Researcher: The target is a PsbP C-terminal domain-containing protein from Methanothermobacter: MVLVVSVSGCTSEDAGSENQTKTFTGNNVSFEYPSDWVTANSLANDTVAAVGDPSSVDSSGLAQVSVVIQSKDLKGNLYDMYRANYEALFTNSSYRRVSETNTTIGSYQAIENLYIITDSGIQKKQRAIWIENNGRVYVILCTAPADKFDAESRNFDLIVRTLRFL

The starting minibinder is: SILDIFFGPLNEVRFGDEKISEEELEELLRKELRKFFNENLASEEEIEEAVEEYKEDYLRQQRAQQ

In silico complex, binder last:
């Protein structure tokens, strides 16, 4: 089926890039994402945006490759919220921390947590990027099957690299 | 409370115009929250409260896509 779902940005800007990426704008953020991904609804609370790869849907009907952005009010400082979250999460033995890194995303200071989830013998990997902006915490959560995560990282990096707060 | 914690595992996404009844959504959310439930993090009462909050957020996302 050839349905053209037009991206209705109010823009007439450039030549040459629209066929490879799409732009999300909303909830005080914008970012580019792969043109063959689609916007989605996330089961996560406080969702700012969700996009995913429809070709990654498994037999259960759920997308296996996705990026979800959540946001909450900053309470205290970023690191304390980050630490409390992962102290709670890693009490569950299905989760195993791989790395934690302080980094910079464009001009934004960020904390990254990379971890593996084992659910019924199946492994997923998640990269969570925590950024403080204008009194809020944003978490960008990138997910893929563990054996596909490195291959998908170019798509995650596109989203993260183009993220802007409005 | 559980509402103040970001849970990475609850990042499952559903696409497009696929509709889900409120009953089905509640069951899905309850299942996913219990999968990651740790008794030090949430009681059954807190889980049910979270199901309602997460459901409302999901429905808000659906409405915003129109």
């Amino acid at each position: 089926m050839v349905l053209v779902v037009s991206v209705s940005g109010c823009t007439s800007e450039d030549a040459g890039s629209e066929n490879q990426t799409k732009t999300f704008t909303g909830n005080n953020v914008s970012f580019e994402y792969p043109s063959d991904w689609v916007t989605a609804n996330s089961l996560a609370n406080d969702t700012v945006a969700a996009v995913g790869d429809p070709s990654s849907v498994d037999s259960s009907g759920l997308a296996q490759v996705s990026v979800v952005i959540q946001s909450k009010d900053l309470k205290g400082n970023l690191y304390d919220m980050y630490r409390a979250n992962y102290e709670a999460l890693f009490t569950n033995s299905s989760y195993r921390r791989v790395s934690e890194t302080n980094t910079t995303i464009g001009s934004y200071q960020a904390i990254e947590n990379l971890y593996i989830i084992t659910d019924s013998g199946i492994q997923k990997k998640q990269r969570a990027i925590w950024i403080e902006n204008n009194g809020r915490v944003y978490v960008i959560l990138c997910t893929a099957p563990a054996d596909k995560f490195d291959a998908e990282s170019r798509n995650f990096d596109l989203i993260v690299r183009t993220l802007r707060f409005l | 409370s559980i509402l103040d914690i970001f849970f990475g595992p609850l990042n499952e996404v559903r696409f497009g115009d696929e509709k889900i009844s409120e009953e089905e959504l509640e069951e899905l959310l309850r299942k996913e929250l219990r999968k990651f439930f740790n008794e030090n993090l949430a009681s059954e009462e807190e889980i049910e409260e979270a199901v309602e909050e997460y459901k409302e957020d999901y429905l808000r996302q659906q409405r915003a896509q129109q």

Modeller: Every structure and binding outcome here is a computed prediction, not a measurement.

Researcher: Binder N11 hydrogen-bonds to target Q126 and T143 and lies against V68 and L141, while binder Y54 contacts target A44 and N45. How would you rate N11->L + Y54->L for affinity?

Modeller: Negative, most likely. L11 has no stable contact, and L54 keeps only N45. Leucine's side chain cannot hydrogen-bond, which may matter, though either replacement could be responsible.

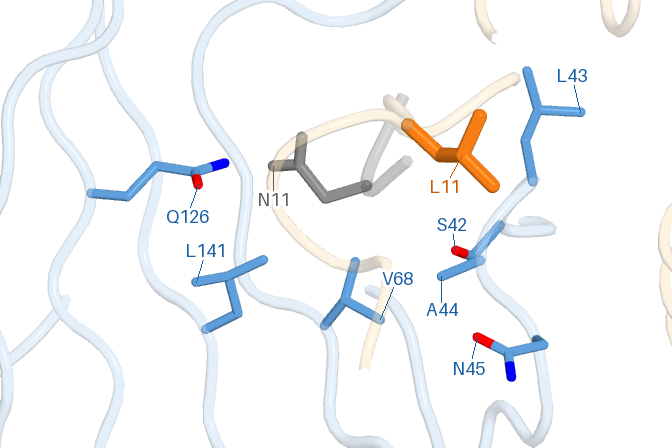
N11->L near target V68, Q126 and L141, with the old side chain gray, the new one orange and target residues blue. The close-ups each come from a single predicted structure, whose polar contacts are dashed; the text counts only contacts that most of the models share.

Researcher: Loop residue P9 only grazes target Y95 and Q126. Is P9->A likely to make the binder stickier?

Modeller: Yes, likely stickier, and this becomes the current lead. A9 merely brushes target A44, but binder F7 gains contact with target S71 and K72. Removing proline's rigid ring may let the loop settle better.

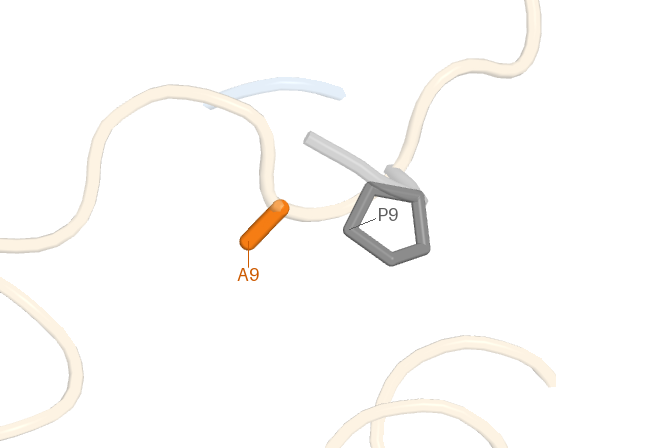
P9->A, with the old binder laid onto the new pose and no target residue close enough to draw.

Researcher: Loop residue E12 pairs backbones with target L43, contacts L43 and L62, and forms a salt bridge with K124. Binder E18 skims target G61. Is E12->I + E18->K predicted to improve on the current lead?

Modeller: No, it is a large step backward. I12 keeps L43 but loses L62 and the salt bridge, and K18 finds no lasting partner. The contacts don't establish which change matters.

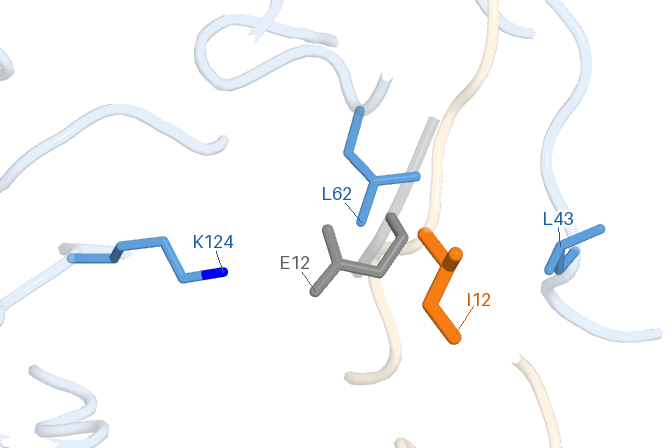
E12->I beside target L43, L62 and K124.

Researcher: Binder E12 has those same contacts, and loop residue G16 lightly touches target N41. Is E12->Q + G16->P predicted to be the better binder?

Modeller: Yes, predicted better, and both replacements join the current lead. Q12 keeps L43 and L62 without the salt bridge, so that charge pair seems dispensable. P16 brushes target T39, A40 and N41 and may stiffen the loop, but neither replacement is isolated.

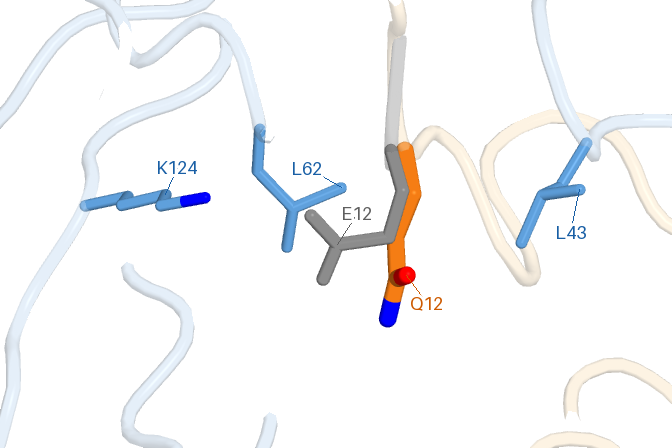
E12->Q beside target L43, L62 and K124.

Researcher: Binder N11 now hydrogen-bonds to target S42 and T143 and touches V68. Q61, in the binder's second helix, contacts target N41 and T47 and bonds to the S42 backbone. How does N11->L + Q61->T affect recognition?

Modeller: Predicted recognition suffers badly. L11 shifts to target L43, and the shorter T61 hardly reaches N41. Both positions lose hydrogen bonds, a plausible cause.

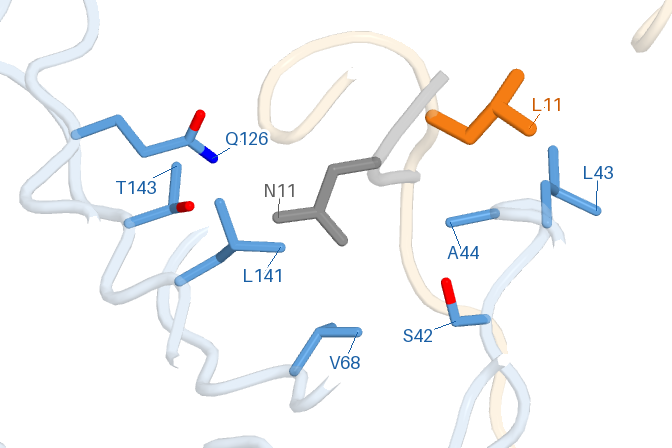
N11->L among target S42, L43, V68 and T143.

Researcher: L28 and L29, in the binder's first helix, both rest against target L43. If I introduce L28->F + L29->A, does binding go down?

Modeller: Yes, predicted binding drops sharply. F28 still touches L43, but A29 does not, and binder L10 loses it too. The pair probably disturbs the hydrophobic cluster around that target leucine.

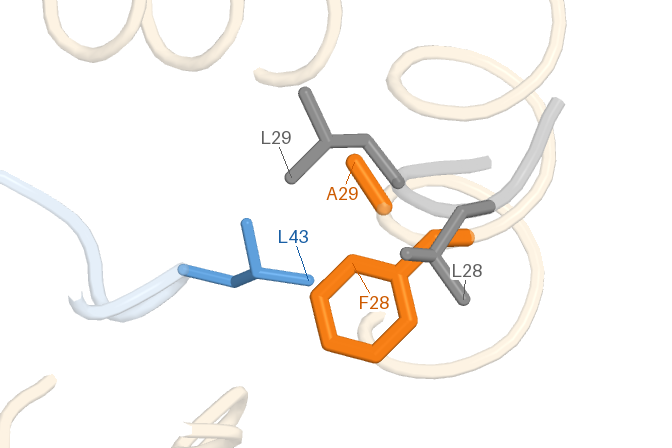
L28->F + L29->A beside target L43, with the old binder laid onto the new pose.

Researcher: Loop residue L10 contacts target L43 and pairs backbones with A44. E53, in the second helix, hydrogen-bonds to target N45 near the like-charged D46. How does L10->E + E53->D rate for affinity?

Modeller: Negative, most likely. E10 only skims target Y95, and D53 scarcely reaches N45. A charge probably suits L43 poorly, and aspartate may be too short.

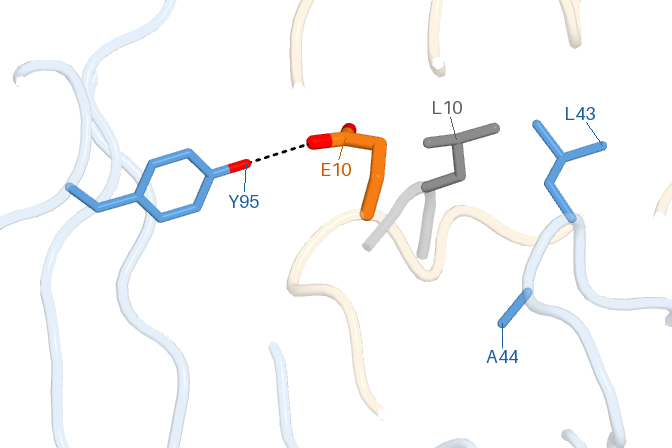
L10->E with target L43, A44 and Y95.

Researcher: K35, in the first helix, forms a salt bridge with target D119. Is K35->A likely to make the binder stickier?

Modeller: No, likely unchanged, so the current lead stays. A35 makes no stable contact, suggesting the bridge adds little, as is common for charge pairs near water.

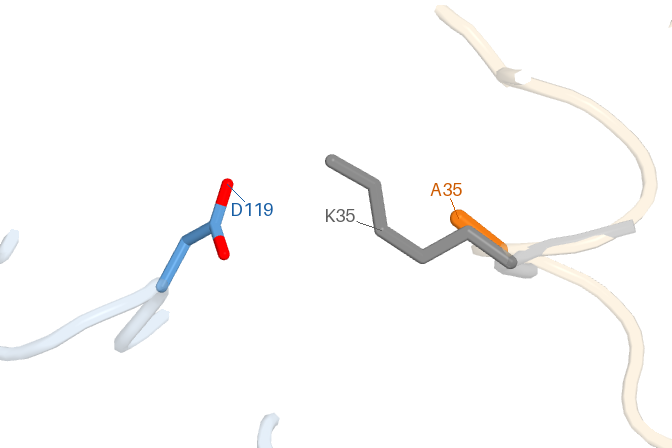
K35->A near target D119.

Researcher: The backbone of loop residue G8 hydrogen-bonds to target Q70, and binder L28 touches target L43. Is G8->H + L28->M a predicted improvement?

Modeller: No, a step backward. M28 keeps L43, and H8 reaches target Y86, Y115 and L141, but the Q70 bond goes, as does binder F7's backbone bond to target N85. A side chain at position 8 may displace the loop.

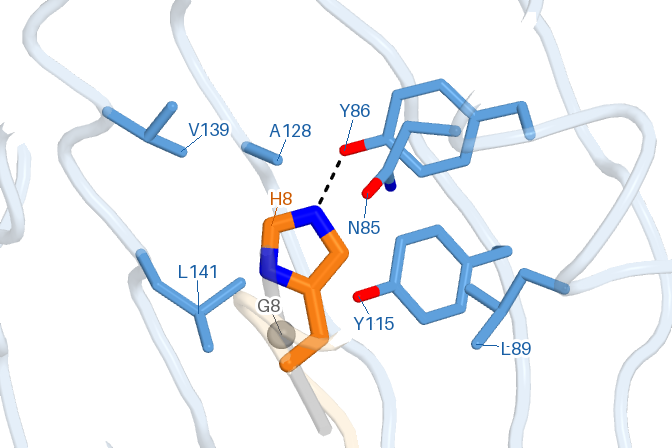
G8->H among target Y86, Y115 and L141.

Researcher: Binder F36, in the first helix, contacts target L89 and Y95, and its backbone bonds to N92. Q65, in the second, hydrogen-bonds to target T39, N41 and the A40 backbone. Is F36->D + Q65->N predicted to bind better?

Modeller: No, predicted comparable, and neither is carried forward here. D36 trades those contacts for a hydrogen bond to Y95, while N65 keeps its predecessor's hydrogen bonds. Both may be tolerated, or their effects may cancel.

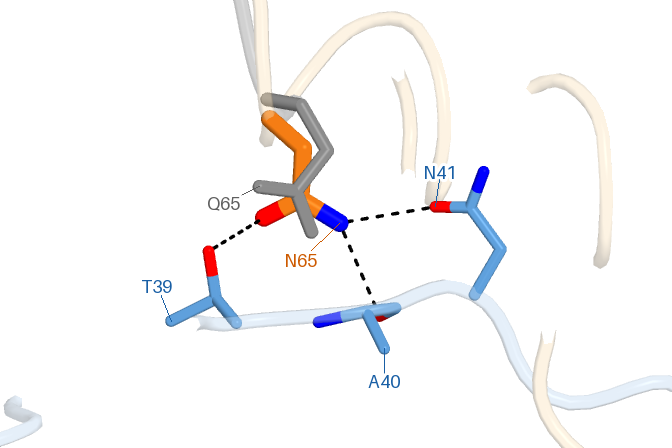
Q65->N beside target T39, A40 and N41.

Researcher: Binder Q61 still contacts target N41, T47 and the S42 backbone. What does Q61->G do to recognition?

Modeller: Recognition is predicted to suffer greatly. G61 retains only a faint touch on N41. As with threonine, the likely problem is lost reach and hydrogen bonding, and glycine may also loosen the helix.

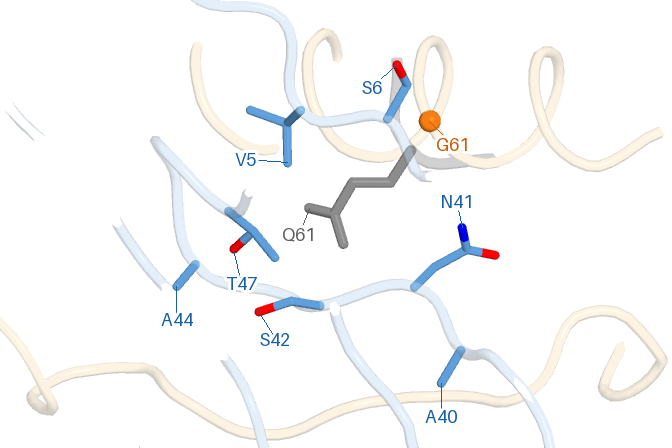
Q61->G near target N41, S42 and T47.

Researcher: Y58, in the second helix, lies across target N41, S42 and L43. With Y58->H, does binding go down?

Modeller: Yes, predicted binding falls steeply. H58 keeps L43 and bonds to the S42 backbone but loses N41, and binder E53 lets go of target N45. The larger ring probably covers this stretch better.

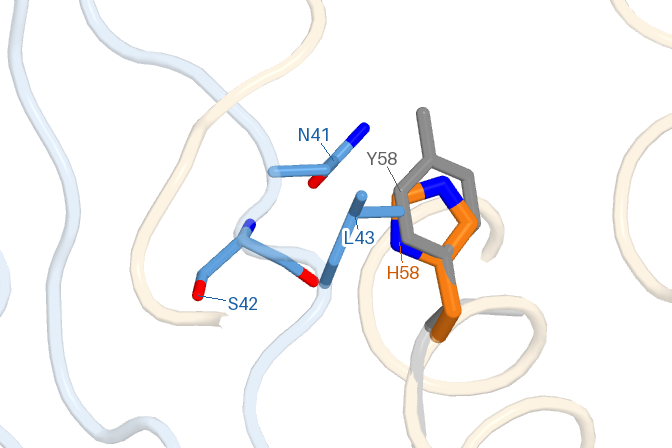
Y58->H beside target N41, S42 and L43.

Researcher: Binder L10 holds target L43 and A44, and binder E53 bonds to target N45 near D46. How would you rate L10->K + E53->K for affinity?

Modeller: Strongly negative, most likely. K10 moves to a salt bridge with target D119, K53 has no stable contact, and binder F7 loses target Q70 and N85. The new charge pair apparently cannot compensate.

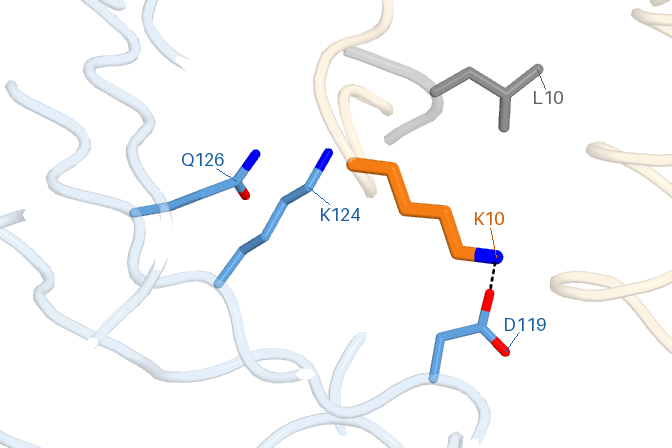
L10->K near target D119, K124 and Q126, with the old binder laid onto the new pose.

Researcher: Loop residue V13 pairs backbones with target A63 and contacts A63 and S66. Binder E18 grazes target S60 and G61. Is V13->L + E18->T likely to be stickier?

Modeller: No, likely less sticky. L13 adds target A40, S42, A50 and V68, while T18 touches nothing consistently, and binder R14 and F15 lose target S60 and D53, respectively. Leucine may nudge its neighbours, or E18 may matter.

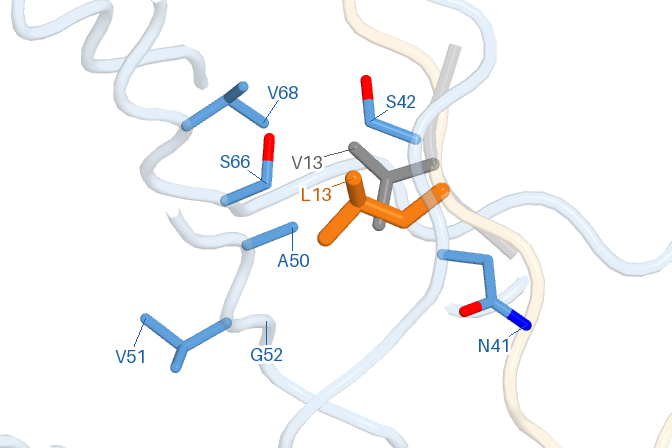
V13->L among target S42, A50, S66 and V68.

Researcher: Binder Q12 contacts target L43 and L62, and binder Y58 covers target N41 through L43. Is Q12->I + Y58->T predicted to improve on the current lead?

Modeller: No, a step backward. I12 again keeps L43 but misses L62, and T58 hardly touches L43. Shorter reach at either position could explain it.

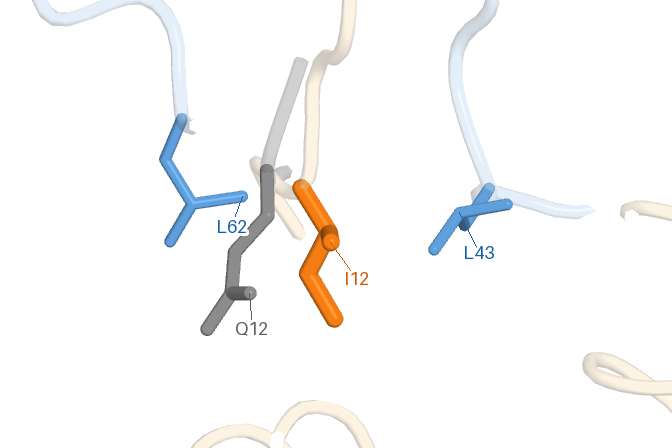
Q12->I beside target L43 and L62.

Researcher: Binder V13 sits against target A63 and S66, and binder Q65 bonds to target T39, A40 and N41. Is V13->I + Q65->N predicted to be the better binder?

Modeller: Yes, predicted better, and both join the current lead. I13 adds A40 and S42, though it loses the backbone pairing with A63, and N65 keeps its bonds to A40 and N41. Isoleucine may fill more space while retaining valine's branching near the backbone, but neither replacement appears alone.

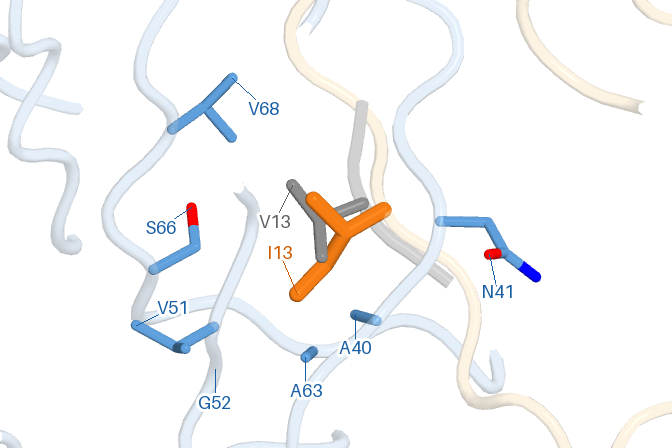
V13->I among target A40, A63 and S66.

Researcher: Which design is best overall?

Modeller: The one carrying P9->A + E12->Q + V13->I + G16->P + Q65->N is predicted to bind far better than the start, with a confidently modelled interface: SILDIFFGALNQIRFPDEKISEEELEELLRKELRKFFNENLASEEEIEEAVEEYKEDYLRQQRANQ

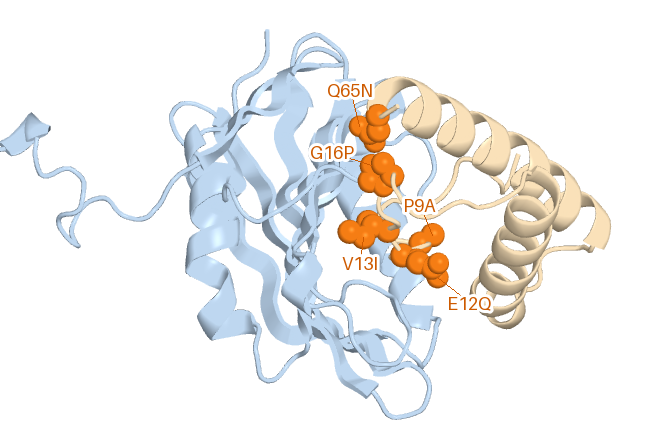
The final complex, with the target pale blue, the binder pale orange and the changed side chains as orange spheres.

Researcher: What does this target want from a binder?

Modeller: The predictions favor a loop that pairs backbones with target N41 and L43 through binder positions 14 and 12, with hydrophobic L10, L28 and L29 surrounding target L43. In the second helix, single replacements most clearly support a large aromatic at 58 and a long hydrogen-bonding side chain at 61. Binder F7, against target W130, V137 and V139, and F15, against target V38 and P54, look like aromatic anchors, though neither is varied.

In the loop, the predictions favor alanine over proline at 9 and, on paired evidence, glycine at 8, asparagine at 11, glutamine at 12, isoleucine at 13 and proline at 16. They argue against shrinking 58 or 61 and, less certainly, against a charge at 10. Salt bridges to target D119 and K124 appear optional, and are probably not worth sacrificing the fit along target N41 to N45.